Interviewer: The target is the molybdopterin synthase sulfur carrier subunit from the Terrabacteria group: MTNVKVIFFGQLRTFTGTRERTISLEDSADLSHLISRLNEEYDNFEAQINSIKGLRILVNGREYELTGGLNTPLYEGDTVVFLPPVFGG

The starting design is an 88-residue minibinder: MSKLEKEKKKLKKEFKKIIKESPLSPELISKADDKVDKFLEDEKKTFTDLIHDISEAVGDEYEKEAMKIFQKMVKAYQKFADKIEKLQ

Folding the sequences together gives this model.
């Protein structure tokens, strides 16, 4: 089992009702598996994140597009942050 | 000073500039600055730990202000990380 910490900000914090979670994944899981697991736990989570223009997803502090996109491998102790843009100025 | 230490010092300066220019009160700026110092001193702390530590220090009432800081810090951190990868 691979344990990953997930941190939510802004509207995703409100949507999930929590600041952070520890999610257990099968070994060799990637970011797509994490998102699927979150979608199972939070109704329409994947649709929610796809609707957020400018959402940053960070894997250990790097933007996921730079680490392999949805195929970014996740390892024990990794941290994934969902950081929406700030509404307004 | 090693190239890594030079880049860390540059990142520290950039992070502290972002925090100082934020709408946070001087007290909250001081708390956020302390988390930046600890992040750069502790090899076990990740950038994600820094974001989390600052969020906790400034509190839920100031989450939007913290998120603005984080968006700018992410950009600075990516530049730093890219340079460190090139040193390898």
């Amino acid at each position: 089992m691979t344990n990953v910490k997930v941190i939510f900000f802004g509207q995703l914090r409100t949507f999930t009702g929590t600041r952070e979670r520890t999610i257990s994944l099968e070994d060799s899981a990637d970011l797509s598996h994490l998102i699927s697991r979150l979608n199972e736990e939070y109704d329409n989570f994947e649709a929610q994140i796809n609707s957020i223009k400018g959402l940053r997803i960070l894997v250990n502090g790097r933007e996921y597009e730079l680490t392999g996109g949805l195929n970014t491998p996740l390892y024990e102790g990794d941290t994934v942050v969902f950081l929406p843009p700030v509404f307004g100025g | 000073m090693s190239k890594l230490e030079k880049e860390k010092k540059k990142l520290k300066k950039e992070f502290k500039k972002i925090i100082k220019e934020s709408p946070l009160s001087p007290e909250l700026i001081s708390k956020a600055d302390d988390k930046v110092d600890k992040f750069l001193e502790d090899e076990k702390k990740t950038f994600t730990d820094l974001i989390h530590d600052i969020s906790e220090a400034v509190g839920d009432e100031y989450e939007k202000e913290a998120m603005k800081i984080f968006q700018k810090m992410v950009k600075a951190y990516q530049k730093f990380a890219d340079k460190i990868e090139k040193l390898q």

How does it sit?

Designer: Its third and fourth helices lie against the target's sheet and neighboring loops. Binder Ile51, Met67 and Phe70 gather around target Phe9, with acidic residues meeting target arginines at either end. All structures here are modeled, so every binding effect is a prediction, not a measurement.

Interviewer: What does Asp60→Phe/Phe70→Tyr do to the binder?

Designer: Predicted binding is weaker, with no reliable placement. Losing Asp60's salt bridges to target Arg13 and Arg19 could hurt, as could adding a hydroxyl beside hydrophobic target Phe9 and Leu83.

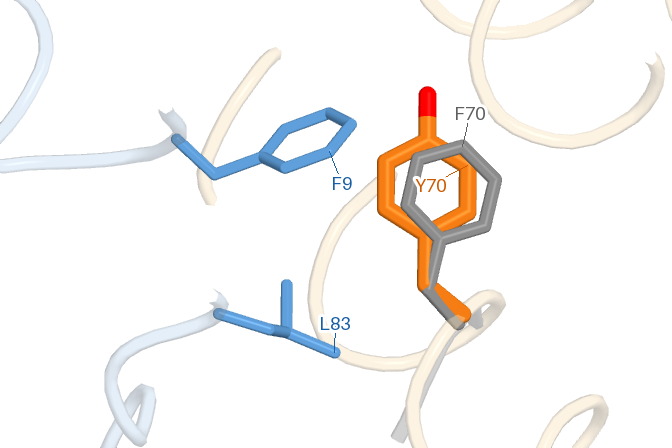
Phe70→Tyr near target Phe9 and Leu83, with the old side chain gray, the new orange and target residues blue. Each close-up shows one of several predicted models, with close polar atoms joined by dashes; only those that persist from model to model count as bonds in the text.

Interviewer: And Asp60→Trp/Val74→Asp?

Designer: This mutant underperforms in silico, and its position is uncertain. The same acid is gone, while Val74's contact with target Leu58 and Glu63 passes to a carboxylate, probably unwelcome beside either.

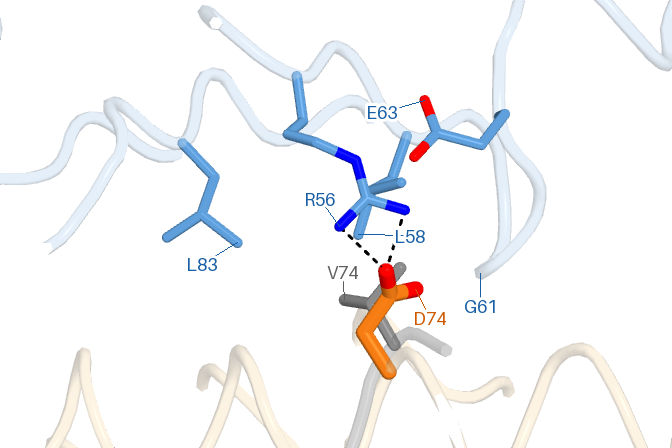
Val74→Asp near target Leu58 and Glu63.

Interviewer: What about Glu63→Gln/Glu85→Gln?

Designer: The pair is predicted to diminish binding. No dependable structure emerges, but neutral amides cannot maintain the respective salt bridges to target Arg13 and Arg62.

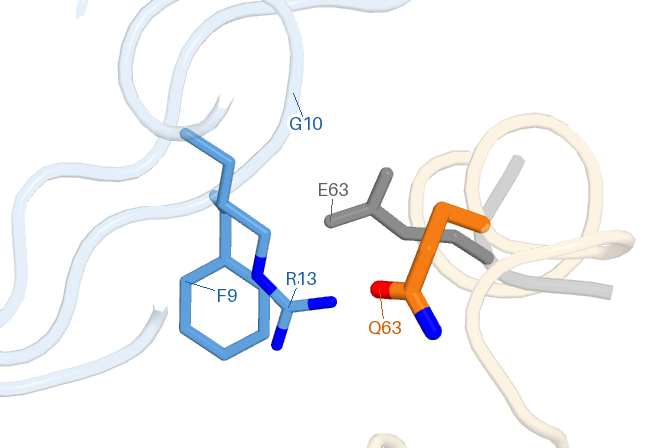
Binder Glu63→Gln near target Gly10 and Arg13.

Interviewer: How does Glu63→Asp/Gln71→Met fare?

Designer: Predicted binding is far weaker, with the docking unresolved. Aspartate keeps the charge but may fall short of target Arg13 and Gly10. Methionine cannot replace Gln71's hydrogen bonds to target Arg56 and the Pro84 backbone.

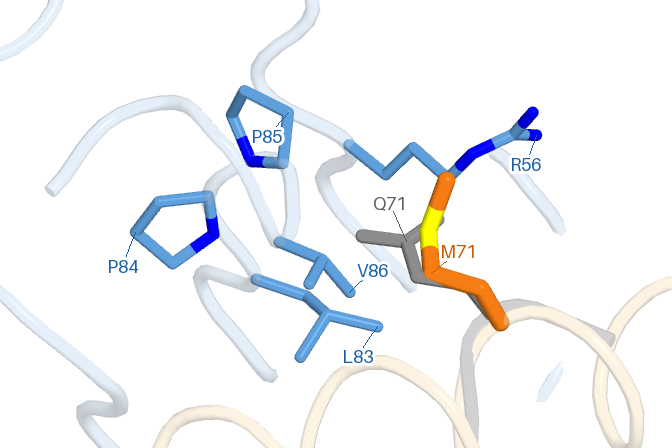
Gln71→Met near target Arg56, Leu83 and Pro84.

Interviewer: And Tyr77→Leu/Glu85→Lys?

Designer: It underperforms in silico and has no trustworthy pose. Leucine may cover target Gly61 less well than the ring does, and lysine puts a positive charge where Glu85 pairs with target Arg62.

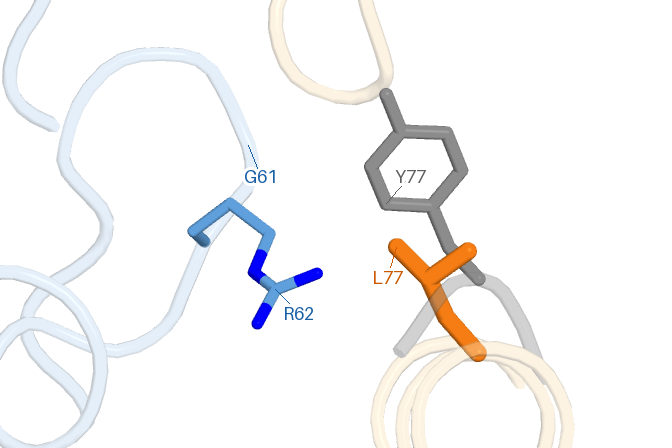
Tyr77→Leu near target Gly61 and Arg62.

Interviewer: What happens with Phe70→Pro/Gln78→Leu?

Designer: These substitutions are predicted to diminish binding sharply, leaving the arrangement unclear. Proline removes an aromatic contact and probably distorts helix four. Leucine lacks the amide that hydrogen-bonds to target Arg62 and the Gly61 backbone.

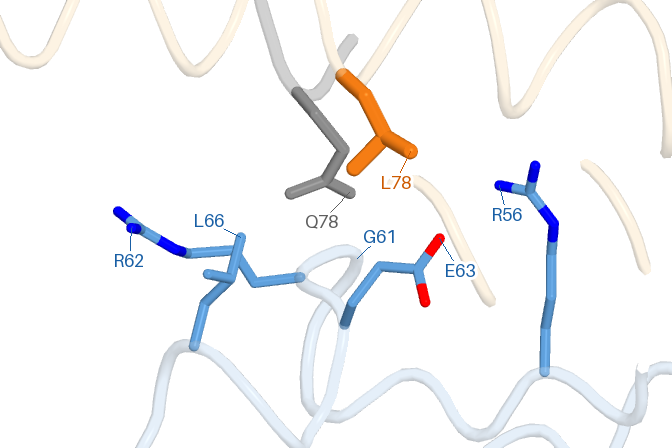
Gln78→Leu near target Gly61, Arg62 and Glu63.

Interviewer: And His52→Asn/Gln78→Arg?

Designer: Predicted binding is much stronger, making this the reference. Arg78 trades glutamine's hydrogen bonds for a salt bridge with target Glu63. Asn52 still touches target Ile7 but loses histidine's bond to target Glu20. Binder Thr46 and Thr48 also gain contact with target Asn60, and Thr48 with target Leu58. Neither substitution can take sole credit.

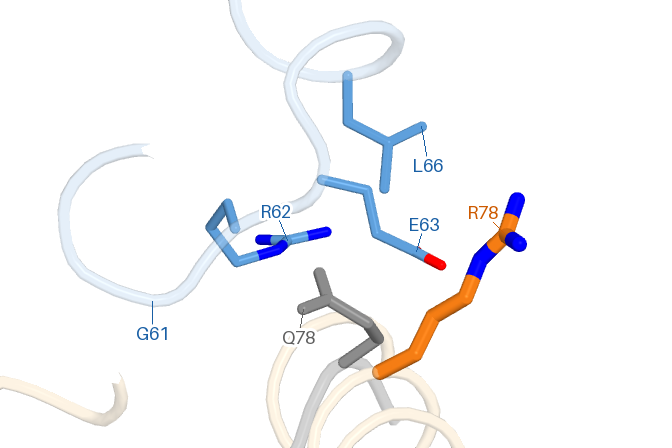
Gln78→Arg near target Arg62 and Glu63.

Interviewer: From there, what does Ile51→Thr/Asp60→Glu do?

Designer: The mutant underperforms badly in silico, without a settled placement. Threonine offers target Phe9 less hydrophobic surface than isoleucine, and the longer acid might misalign the salt bridge with target Arg13.

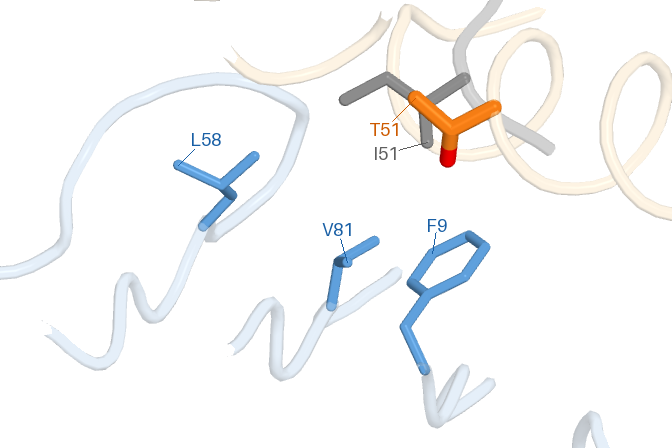
Ile51→Thr near target Phe9, Leu58 and Val81.

Interviewer: And Lys64→Arg alone?

Designer: Predicted binding is essentially unchanged, so Lys64 stays. Arginine keeps the contact with target Val86 and adds a hydrogen bond to the target's Phe87 backbone, to no evident benefit.

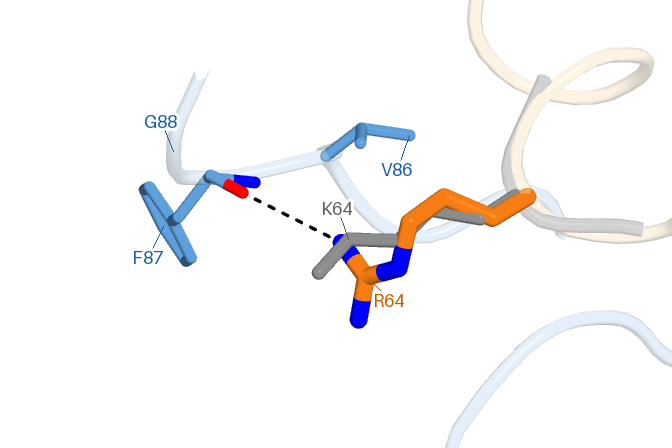
Lys64→Arg near target Val86 and Phe87.

Interviewer: What about Met67→Pro?

Designer: It is predicted to diminish binding greatly, and no credible pose remains. Met67 nestles among target Phe9, Gly10, Leu83, Pro84 and Val86. Proline probably both vacates that space and disrupts the helix.

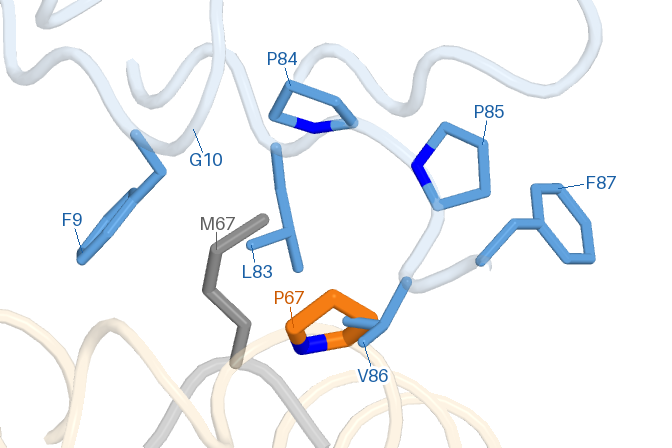
Met67→Pro overlaid on the reference pose, near target Phe9, Leu83 and Val86.

Interviewer: And Met67→Leu/Arg78→His?

Designer: Predicted binding is much weaker, with the geometry in doubt. Branched leucine may fit poorly where flexible methionine sits, while shorter, mostly neutral histidine is unlikely to preserve the salt bridge with target Glu63.

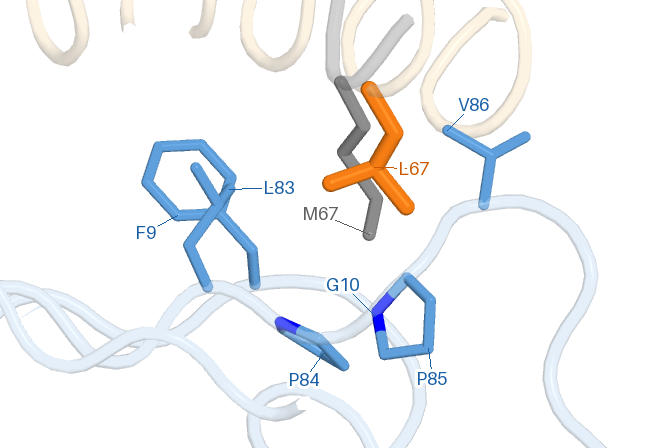
Met67→Leu near target Phe9, Leu83 and Pro84.

Interviewer: What does Arg78→Asn do by itself?

Designer: It underperforms by a wide margin in silico. The salt bridge disappears, and asparagine only grazes target Gly61, Arg62 and Glu63, suggesting it is too short. Binder Thr48 also loses packing against target Leu58 and Gly61.

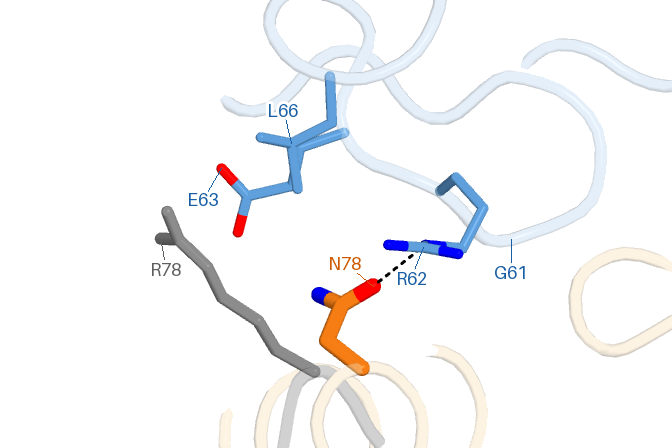
Arg78→Asn near target Gly61, Arg62 and Glu63.

Interviewer: And Asp49→Glu/Ile51→Ser?

Designer: Predicted binding is far weaker, and the binder's location is uncertain. Asp49 merely brushes target Thr79, so I suspect the small, polar serine replacing isoleucine against target Phe9, though the effects aren't separated.

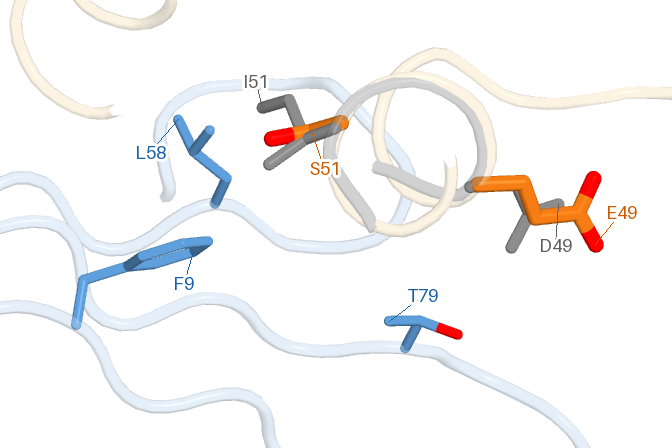
Asp49→Glu/Ile51→Ser overlaid on the reference pose, near target Phe9, Leu58 and Thr79.

Interviewer: How about Thr48→Asn?

Designer: This is predicted to boost binding and becomes the reference. Threonine hydrogen-bonds to the target backbone only at Gly61, whereas asparagine reaches it at Leu58, Gly61 and Thr79. An amide both donates and accepts hydrogen bonds, which plausibly suits this exposed backbone. The gain comes despite binder Lys75 lying near the like-charged target Arg56.

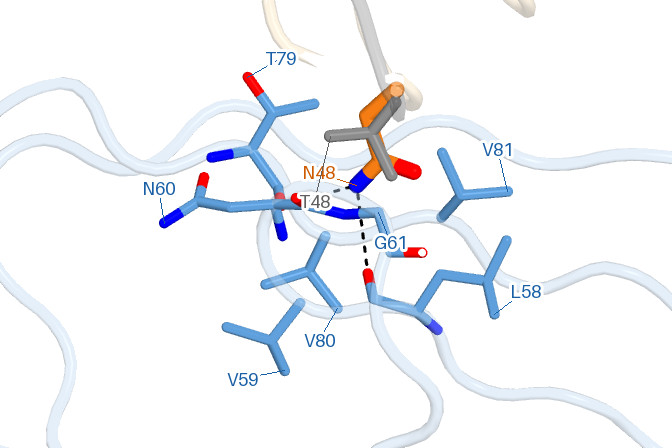
Thr48→Asn near target Leu58, Gly61 and Thr79.

Interviewer: And Glu41→Ala/Arg78→Gln?

Designer: The mutant outperforms in silico, so both substitutions carry forward. Restored Gln78 gives up the bridge to target Glu63, but regains hydrogen bonds to target Arg62 and the Gly61 backbone and removes a positive charge near target Arg56. Binder Ile51 gains contact with target Val81. Position 41, in helix two, has no stable target contact either way, so its share is unknown. Arginine at 78 is apparently dispensable in this background.

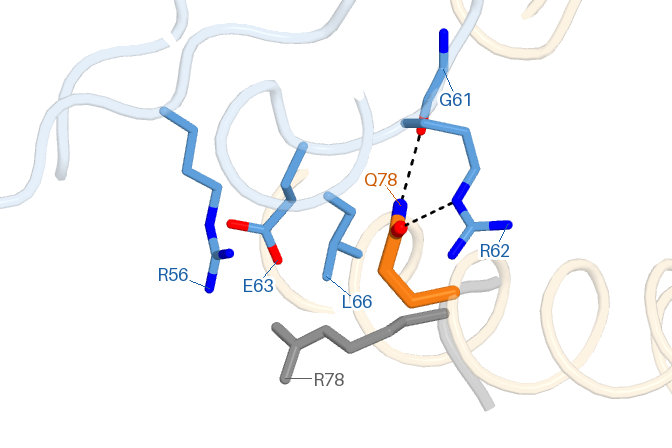
Arg78→Gln near target Arg56, Gly61, Arg62 and Glu63.

Interviewer: What comes of Ser55→Gly/Phe70→Met?

Designer: Predicted binding holds about level, and the reference stands. Met70 covers target Phe9 and Leu83 as phenylalanine does, suggesting a ring is optional. Glycine loses serine's hydrogen bond to target Arg13 and most of its contact with target Phe9. A few contacts elsewhere also lapse, with little net cost.

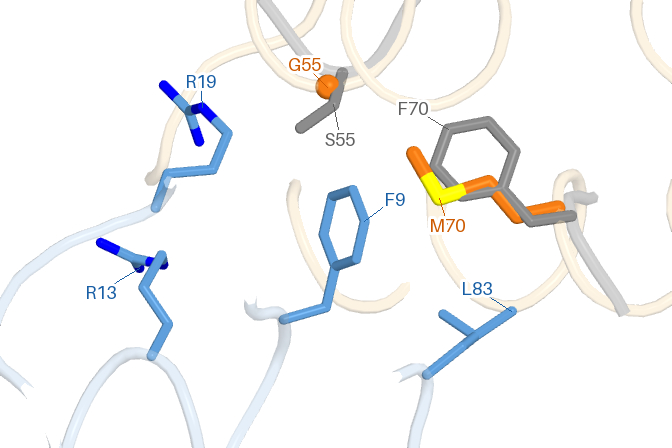
Ser55→Gly/Phe70→Met near target Phe9, Arg13, Arg19 and Leu83.

Interviewer: And the binder's Glu63→Thr?

Designer: It is predicted to diminish binding. Threonine hardly reaches target Arg13, losing both that salt bridge and the hydrogen bond to the target's Gly10 backbone. Binder Asn52 also releases target Arg19. New bridges from binder Asp49 and Asp60 to target Lys5 and Arg19, respectively, don't appear to compensate.

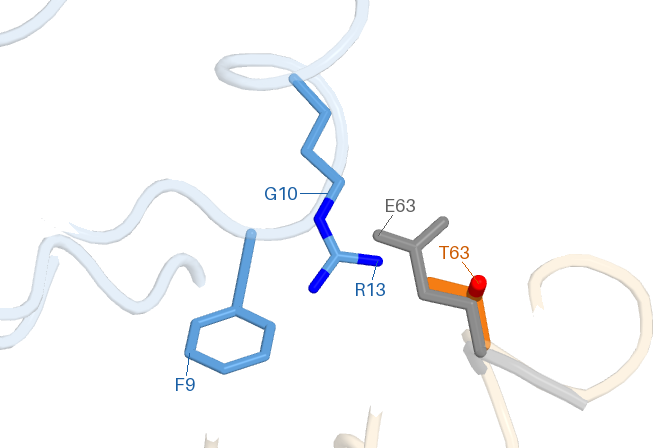
Binder Glu63→Thr near target Gly10 and Arg13.

Interviewer: What about Asn48→Gln/Glu85→Ser?

Designer: Predicted binding is much weaker. The longer amide retains backbone bonds to target Gly61 and Thr79 but misses Leu58, and serine forfeits the salt bridge with target Arg62. Either could matter, and the same new bridges from binder Asp49 and Asp60 bring no rescue.

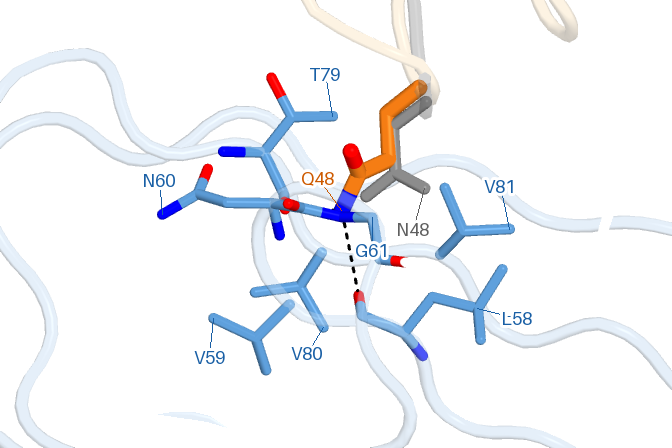
Asn48→Gln near target Leu58, Gly61 and Thr79.

Interviewer: And Ile51→Leu/Lys64→Arg?

Designer: It performs about the same in silico, so neither is kept. Leucine shifts the contact from target Val81 to Phe9, probably exchanging one hydrophobic contact for another. Arg64 again meets target Val86 and the Phe87 backbone.

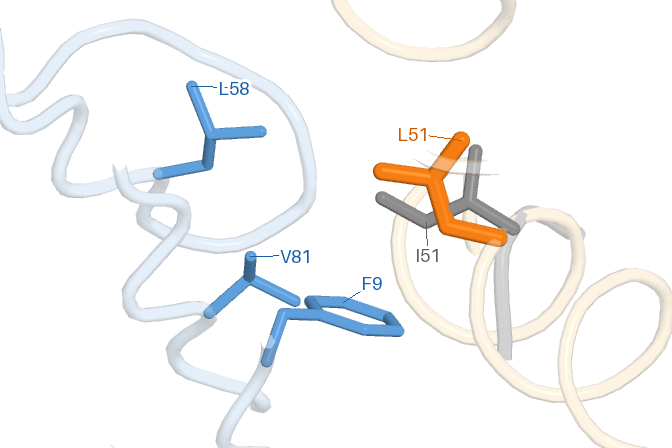
Ile51→Leu near target Phe9 and Val81.

Interviewer: Which design is best overall?

Designer: The one carrying Glu41→Ala/Thr48→Asn/His52→Asn, with position 78 back at glutamine. Its predicted binding is much stronger than the starting design's, and its interface is modeled with confidence. Asn52 now hydrogen-bonds to target Arg19 and Glu20.

Its sequence is: MSKLEKEKKKLKKEFKKIIKESPLSPELISKADDKVDKFLADEKKTFNDLINDISEAVGDEYEKEAMKIFQKMVKAYQKFADKIEKLQ

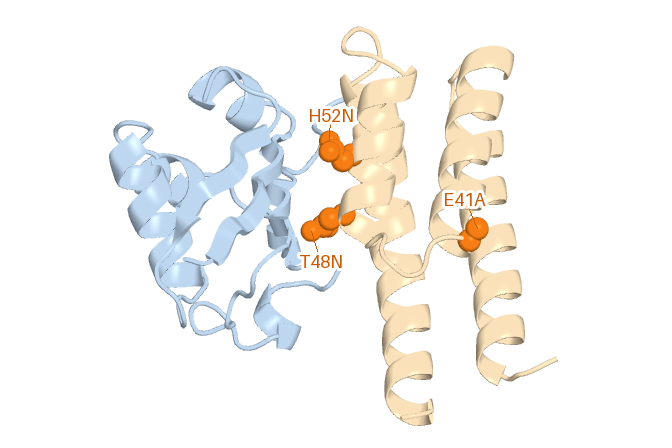
The final complex, with the target pale blue, the binder pale orange and side chains differing from the start as orange spheres.

Interviewer: So what does this target want from a binder?

Designer: The predictions favor a hydrophobic center over target Phe9, Val81 and Leu83: methionine at binder position 67, isoleucine or leucine at 51, and phenylalanine or perhaps methionine at 70.

Around it, they favor polar side chains of the right length. Asn48 meets the target backbone, binder Glu63 reaches target Arg13 and Gly10, and position 78 suits glutamine or arginine over shorter asparagine. Asn52, Asp60, Gln71, Val74 and Glu85 also look worth keeping, though that evidence comes from paired substitutions.

The predictions argue against proline in helix four, small polar residues in the hydrophobic center, and removing the acids that face target arginines.